Scientist: The target is RelE, an addiction module toxin from Gammaproteobacteria, and the binder is a nanobody.

Target sequence: MLLLEQTKTFKKSLKKYQHKKIILEELKYIVELLLNEKPIPTKYRDHELKGNHVGIRELHLKPDALLLYIKMDRKKITLMAIGSHSEIF

Starting design: QVQLQESGGGLVQPGGSLRLSCAASGFTISDNGMYWVRQAPGEGREWVSVISSKGKPTYYADSVKGRFTIARDNVKNTLYLLMDSLKSDDTAVYYCAALTLSDGSINLEIHWGQGTQVTVSS

Predicted complex (target, then binder):
Amino acid sequence: MLLLEQTKTFKKSLKKYQHKKIILEELKYIVELLLNEKPIPTKYRDHELKGNHVGIRELHLKPDALLLYIKMDRKKITLMAIGSHSEIF
Amino acid sequence: QVQLQESGGGLVQPGGSLRLSCAASGFTISDNGMYWVRQAPGEGREWVSVISSKGKPTYYADSVKGRFTIARDNVKNTLYLLMDSLKSDDTAVYYCAALTLSDGSINLEIHWGQGTQVTVSS
Repeated sequence: MLLLEQTKTFKKSLKKYQHKKIILEELKYIVELLLNEKPIPTKYRDHELKGNHVGIRELHLKPDALLLYIKMDRKKITLMAIGSHSEIF
Repeated sequence: QVQLQESGGGLVQPGGSLRLSCAASGFTISDNGMYWVRQAPGEGREWVSVISSKGKPTYYADSVKGRFTIARDNVKNTLYLLMDSLKSDDTAVYYCAALTLSDGSINLEIHWGQGTQVTVSS
């Protein structure tokens, strides 16, 4: 089974989304897919980051609401950050 | 506040059947992903089955496909695992789990029940 880990950064940034019900619902759905090792629908534009972010994946819950995560196949998902492009990068 | 209570485990012969129940309180199961996970003695936890928050998609481990059925009753706020054609390899503690996002504090958490023992022995 995949384990769910969440960084301190992710937990802190998630609290900023307390009024963004649609984004929070998308997040729950995506985390369910990740834990279950299901394909991420193409509309979320899931992809691996380049350069110094080796192993980190990014997807778009909304056009400017990003989820950054690390997947260790058949072991765990680590949620790294959630936020806009400018908040994360 | 979130509580999960499993029941329905027991001793059964190979080829037998059991229905596990998981009563949920403190949240609504139809709004959340719900899971069955098992742990055999001396082993790590194994993902058994999933029912997602978006509706009825289910997942089954290859070892249980065709024998186990995950289901939920939204009125009773209860998750089920219907287990048929049980084998000795199915002997484990079975845990109910939920992925929740709490309203007030906005915490994404996995909650676990205490487990129910299933023993398949000839």

How does this design sit on the target?

Colleague: Every structure and binding outcome here comes from computer prediction rather than measurement. Numbering is sequential along each chain, not by an antibody scheme.

In the binder's CDR1 and CDR2, Asp31 and Asn32 hydrogen-bond to target Lys28, and Gly33 and Ser53 to target Glu32. Binder Val50, Lys54 and Tyr59 rest on target Asn36, Tyr29 and Lys38, respectively. CDR3 lays Leu99, Leu101, Ile106, Leu108 and Ile110 across a surface that includes target Leu4, Leu14, Leu24 and Val31, while framework residues cover target Met1.

I'll compare each mutant with the parent sequence, meaning the best design so far.

Scientist: Does arginine in place of Lys54 tend to improve or spoil binding?

Colleague: It is predicted to improve it. Arginine lies against target Tyr29 as the lysine does, and adds a salt bridge to target Glu26, probably helped by its longer reach. This mutant becomes the parent sequence.

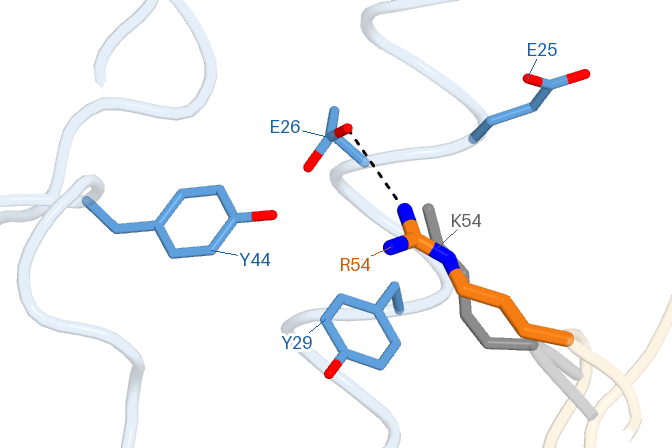
Arginine in place of Lys54 near target Glu26 and Tyr29, with the old side chain gray, the new one orange and target residues blue. The close-ups each come from a single predicted structure, whose polar contacts are dashed; a bond that most other predictions lack is treated as absent in the text.

Scientist: Would the nanobody bind better or worse with leucine in place of Val50?

Colleague: Neither, predicted binding is similar. Valine only grazes target Asn36, whereas leucine meets target Glu32, but binder Trp47 loses touch with target Met1. Gain and loss may cancel, and Val50 stays.

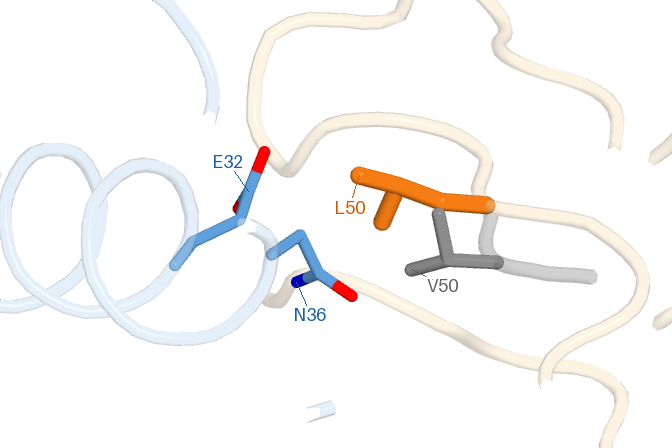
Leucine in place of Val50, near target Glu32 and Asn36.

Scientist: What is the expected effect of tryptophan in place of Asn32, together with threonine in place of Ile110?

Colleague: They are expected to diminish binding greatly, and no reliable pose emerges. In the parent sequence, Asn32 brushes target Lys28, and Ile110 nestles against target Met1, Leu4 and Leu35. Tryptophan may be too bulky, or threonine too small and polar, but the two effects can't be separated.

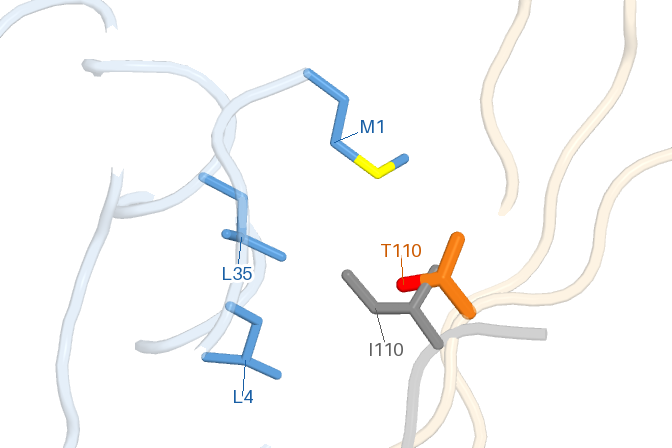
Threonine in place of Ile110, near target Met1, Leu4 and Leu35.

Scientist: Does asparagine in place of Leu108 improve or spoil binding?

Colleague: It spoils predicted binding badly, leaving the nanobody's placement uncertain. Leu108 covers target Val31 while its backbone hydrogen-bonds to target Gln6. A polar amide is probably a poor partner for that valine.

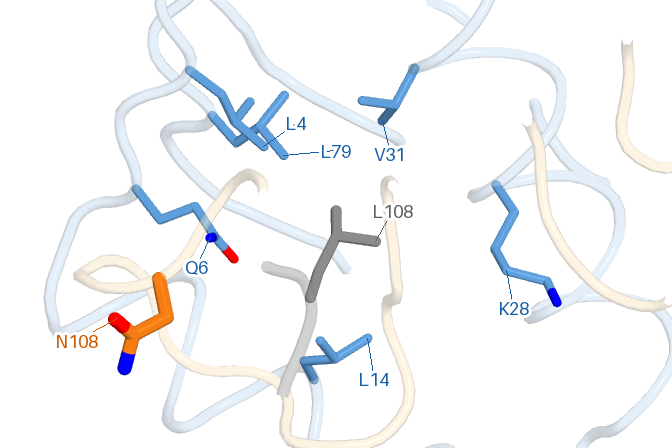
Asparagine in place of Leu108, laid onto the parent's pose near target Gln6 and Val31.

Scientist: Would binding be better or worse with glutamine in place of Leu108?

Colleague: Far worse, the prediction says, again without a dependable pose. A longer amide does no better at replacing leucine against target Val31, which suggests that this spot needs hydrophobicity. Leu108 stays.

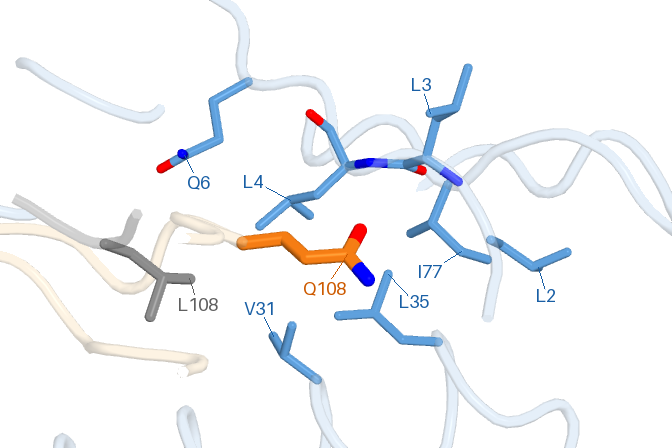
Glutamine in place of Leu108, laid onto the parent's pose near target Leu4, Gln6 and Val31.

Scientist: What effect should I expect from tyrosine in place of Asp103?

Colleague: It is expected to enhance binding. The aspartate in CDR3 has no lasting partner, whereas tyrosine leans on target Leu24 and hydrogen-bonds to target Glu25. A ring tipped with a hydroxyl seems to suit a place where nonpolar and acidic residues adjoin. The change joins the parent sequence.

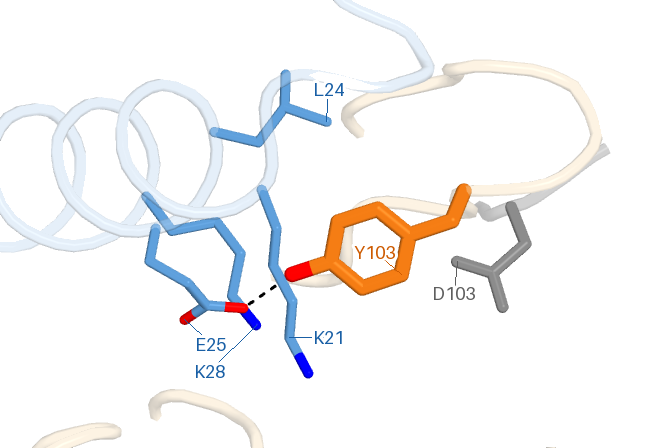
Tyrosine in place of Asp103, near target Lys21, Leu24 and Glu25.

Scientist: Does threonine in place of Ser52 tend to help or harm binding?

Colleague: It is predicted to harm it. In the parent sequence, Ser52 hydrogen-bonds to target Glu32. Threonine gives that up and touches target Tyr29, perhaps because its methyl group reorients the hydroxyl. The backbone of binder Gly33 gains a bond to that glutamate, apparently too little to compensate.

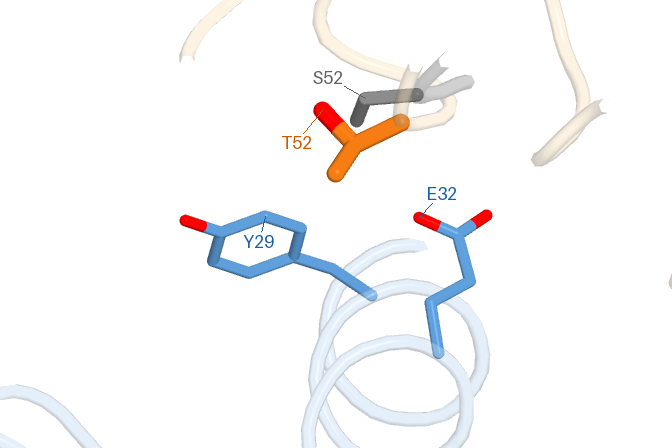
Threonine in place of Ser52, near target Tyr29 and Glu32.

Scientist: Would it bind better or worse with valine in place of Arg54?

Colleague: Much worse, as modelled, with no convincing complex. Valine is uncharged, so it cannot keep the salt bridge to target Glu26, and it is probably too short to lie along target Tyr29 as arginine and lysine do.

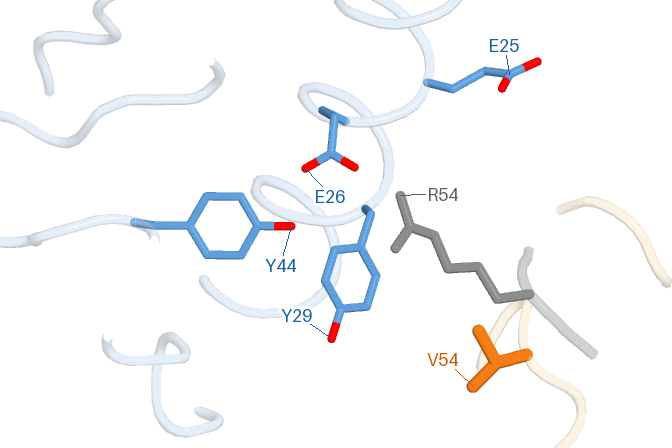
Valine in place of Arg54, near target Glu26 and Tyr29.

Scientist: What is the expected effect of lysine in place of Asp31?

Colleague: Essentially none is expected. Either residue hydrogen-bonds to target Lys28 through its backbone, which may be why reversing the side chain's charge matters so little. The parent sequence keeps Asp31.

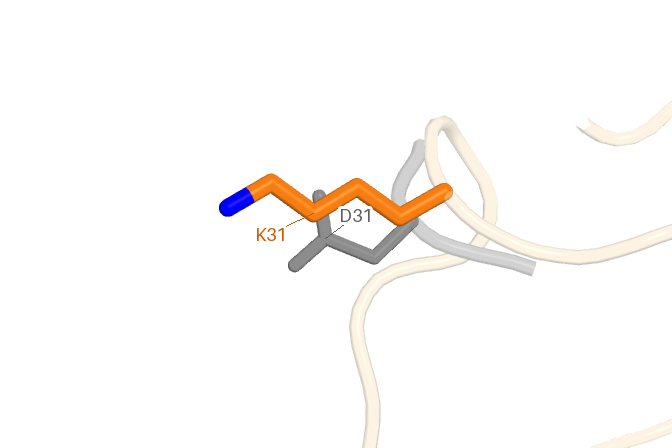
Lysine in place of Asp31, with no target residue near enough to draw.

Scientist: Does methionine in place of Ile106 improve or spoil binding?

Colleague: It seems to do neither in the prediction. Methionine keeps isoleucine's contacts with target Leu14, Lys15 and Gln18 and also reaches target Leu24, but binder Asn32 loses its hydrogen bond to target Lys28. That looks like an even trade, and Ile106 stays.

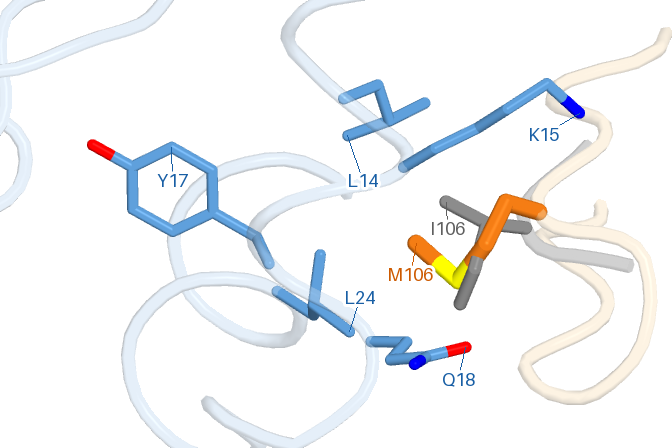
Methionine in place of Ile106, near target Leu14, Lys15, Gln18 and Leu24.

Scientist: Would binding be better or worse with aspartate in place of Ser53?

Colleague: It is predicted to be far worse, and the nanobody can't be placed with confidence. Ser53 holds target Glu32 with both its backbone and its hydroxyl. Aspartate removes the hydroxyl donor and would put a negative charge beside that glutamate, so repulsion is a likely cause.

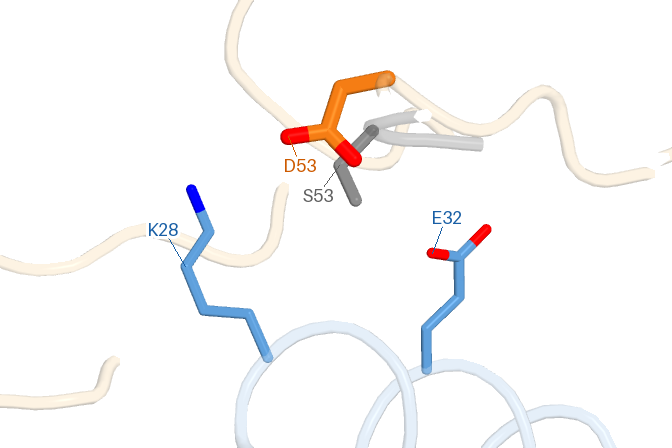
Aspartate in place of Ser53, near target Lys28 and Glu32.

Scientist: What should I expect from methionine in place of Tyr35, plus lysine in place of Ser52?

Colleague: A large drop in predicted binding, with no trustworthy pose. In the parent sequence, Tyr35 only skims target Glu32 and Asn36, while Ser52 hydrogen-bonds to the glutamate. Lysine may not fit there despite its complementary charge, but either change could be responsible.

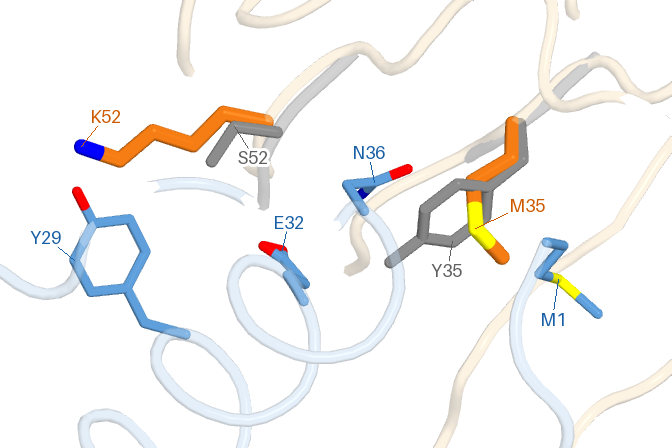
Methionine in place of Tyr35 and lysine in place of Ser52, laid onto the parent's pose near target Tyr29, Glu32 and Asn36.

Scientist: Do lysine in place of Tyr103 and tyrosine in place of Ile106 together improve or spoil binding?

Colleague: They spoil modelled binding severely. Lys103 loses the tyrosine's hold on target Leu24 and Glu25. Tyr106 still meets target Lys15 and Gln18, hydrogen-bonding to the latter, but leaves target Leu14.

Elsewhere, binder Leu101 and Leu108 pick up target Leu14 and Leu27, respectively, while binder Ser53 and Leu99 let go of target Glu32. The interface seems to shift, though neither change can be blamed alone.

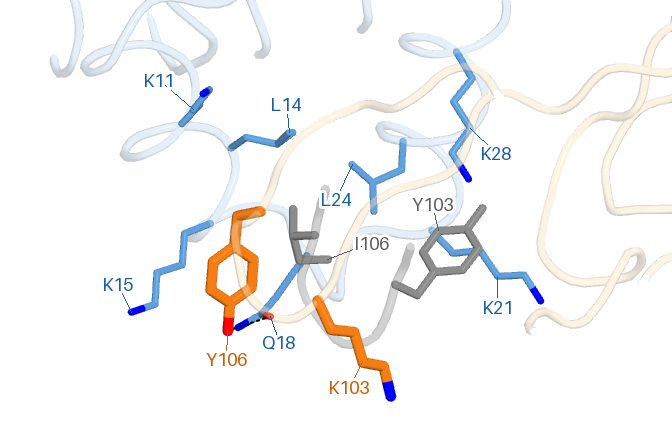
Lysine in place of Tyr103 and tyrosine in place of Ile106, near target Leu14, Lys15, Gln18 and Leu24.

Scientist: Would it bind better or worse with arginine in place of Gly33 and valine in place of Ile106?

Colleague: Far worse, by the prediction, which settles on no clear arrangement. Gly33 sits just within reach of target Glu32, so arginine might crowd the site. Valine might also cover target Leu14, Lys15 and Gln18 less well than isoleucine. This mutant can't tell us which matters.

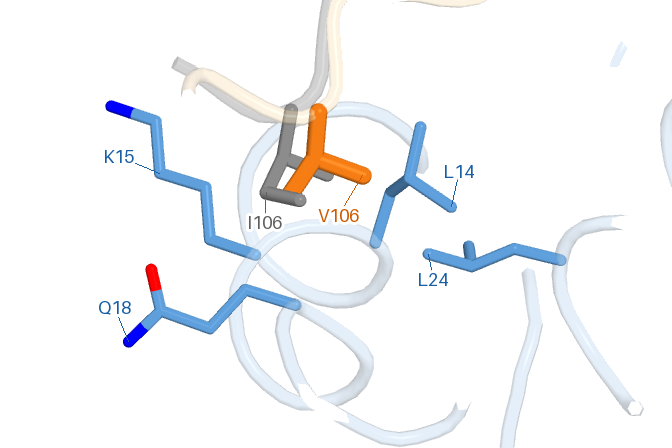
Valine in place of Ile106, near target Leu14, Lys15 and Gln18.

Scientist: What is the expected effect of aspartate in place of Ser102, with threonine in place of Ser105?

Colleague: They are expected to enhance binding. Ser105 makes only glancing contact with target Lys15, whereas Thr105 hydrogen-bonds to it through the backbone. Neither residue at binder position 102 engages the target steadily. The pair may favor a better loop shape, but the credit can't be divided. Both enter the parent sequence.

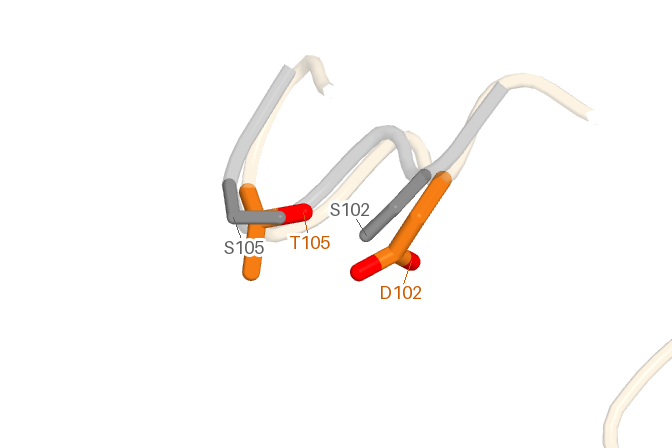
Aspartate in place of Ser102 and threonine in place of Ser105, with no target residue near enough to draw.

Scientist: Does threonine in place of Tyr103 tend to improve or spoil binding?

Colleague: It is predicted to spoil it. Tyr103 now lies against target Lys21 and Leu24 and hydrogen-bonds to target Glu25. Threonine keeps none of this, presumably because it is too short.

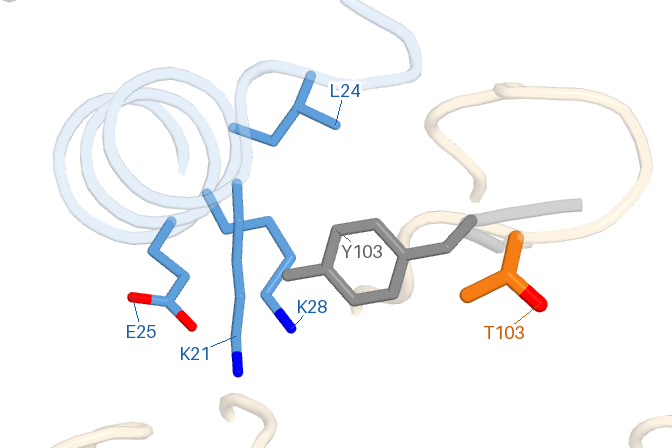
Threonine in place of Tyr103, near target Lys21, Leu24 and Glu25.

Scientist: Would binding be better or worse with alanine in place of Gly33?

Colleague: Better, according to the prediction. Glycine scarcely reaches target Glu32, while alanine sits against it, so the added methyl probably fills a small gap. The change is carried forward.

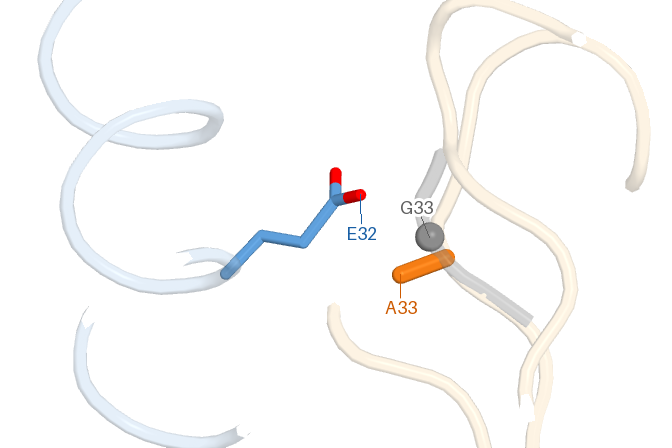
Alanine in place of Gly33, near target Glu32.

Scientist: What effect is expected from valine in place of Tyr35?

Colleague: It is expected to diminish binding. In the current parent sequence, Tyr35 contacts target Met1 and Asn36 and hydrogen-bonds to the asparagine. Valine keeps only the methionine contact, and binder Trp112 loses its own contact with that residue. Tyrosine's reach and hydroxyl seem to matter, and it stays.

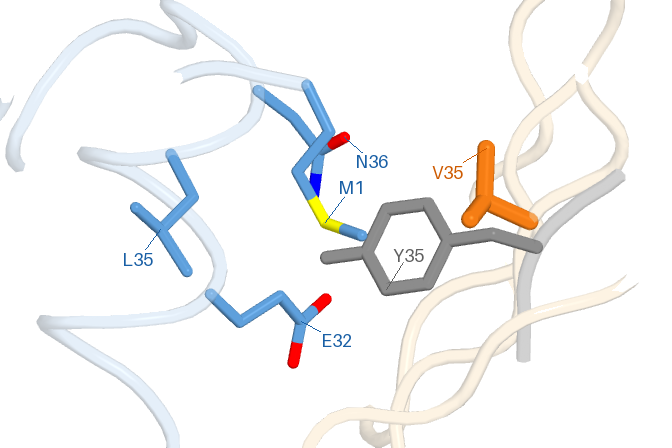
Valine in place of Tyr35, near target Met1 and Asn36.

Scientist: Which design is best overall?

Colleague: The one with alanine in place of Gly33, arginine in place of Lys54, aspartate in place of Ser102, tyrosine in place of Asp103 and threonine in place of Ser105. Its predicted binding is far better than the starting design's, and its interface is modelled with confidence.

Final design: QVQLQESGGGLVQPGGSLRLSCAASGFTISDNAMYWVRQAPGEGREWVSVISSRGKPTYYADSVKGRFTIARDNVKNTLYLLMDSLKSDDTAVYYCAALTLDYGTINLEIHWGQGTQVTVSS

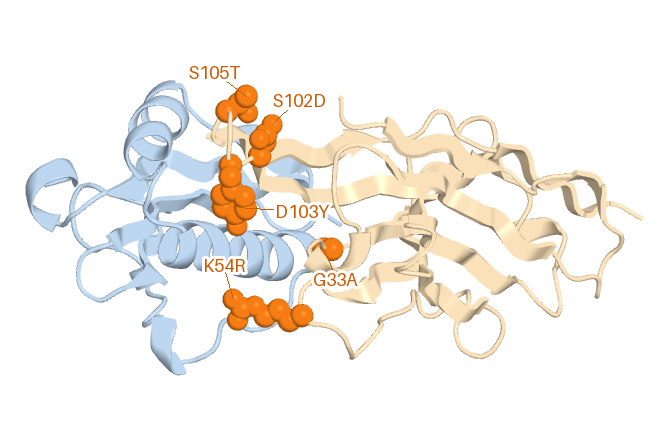
The whole final complex, with the target pale blue, the binder pale orange and side chains that differ from the start as orange spheres.

Scientist: So what does this target want from a binder?

Colleague: Around target Glu32, the predictions favor small residues: serines at binder positions 52 and 53 to donate hydrogen bonds, and alanine at 33 for a close fit. They favor arginine at 54 for target Glu26 and Tyr29, and tyrosine at 35 for target Met1 and Asn36.

In CDR3, they favor hydrophobic side chains, most clearly Leu108 against target Val31, with binder Leu99, Leu101, Ile106 and Ile110 covering the neighboring nonpolar surface. Binder Tyr103 adds a ring against target Lys21 and Leu24, although its hydrogen bond to target Glu25 is absent from the final model. Binder Asp102 and Thr105 are supported only as a pair. There is some latitude at binder positions 31, 50 and 106, which tolerate lysine, leucine and methionine, respectively.

The predictions argue against polar amides at 108, a negative charge at 53, even threonine's extra bulk at 52, and short side chains at 35, 54 or 103.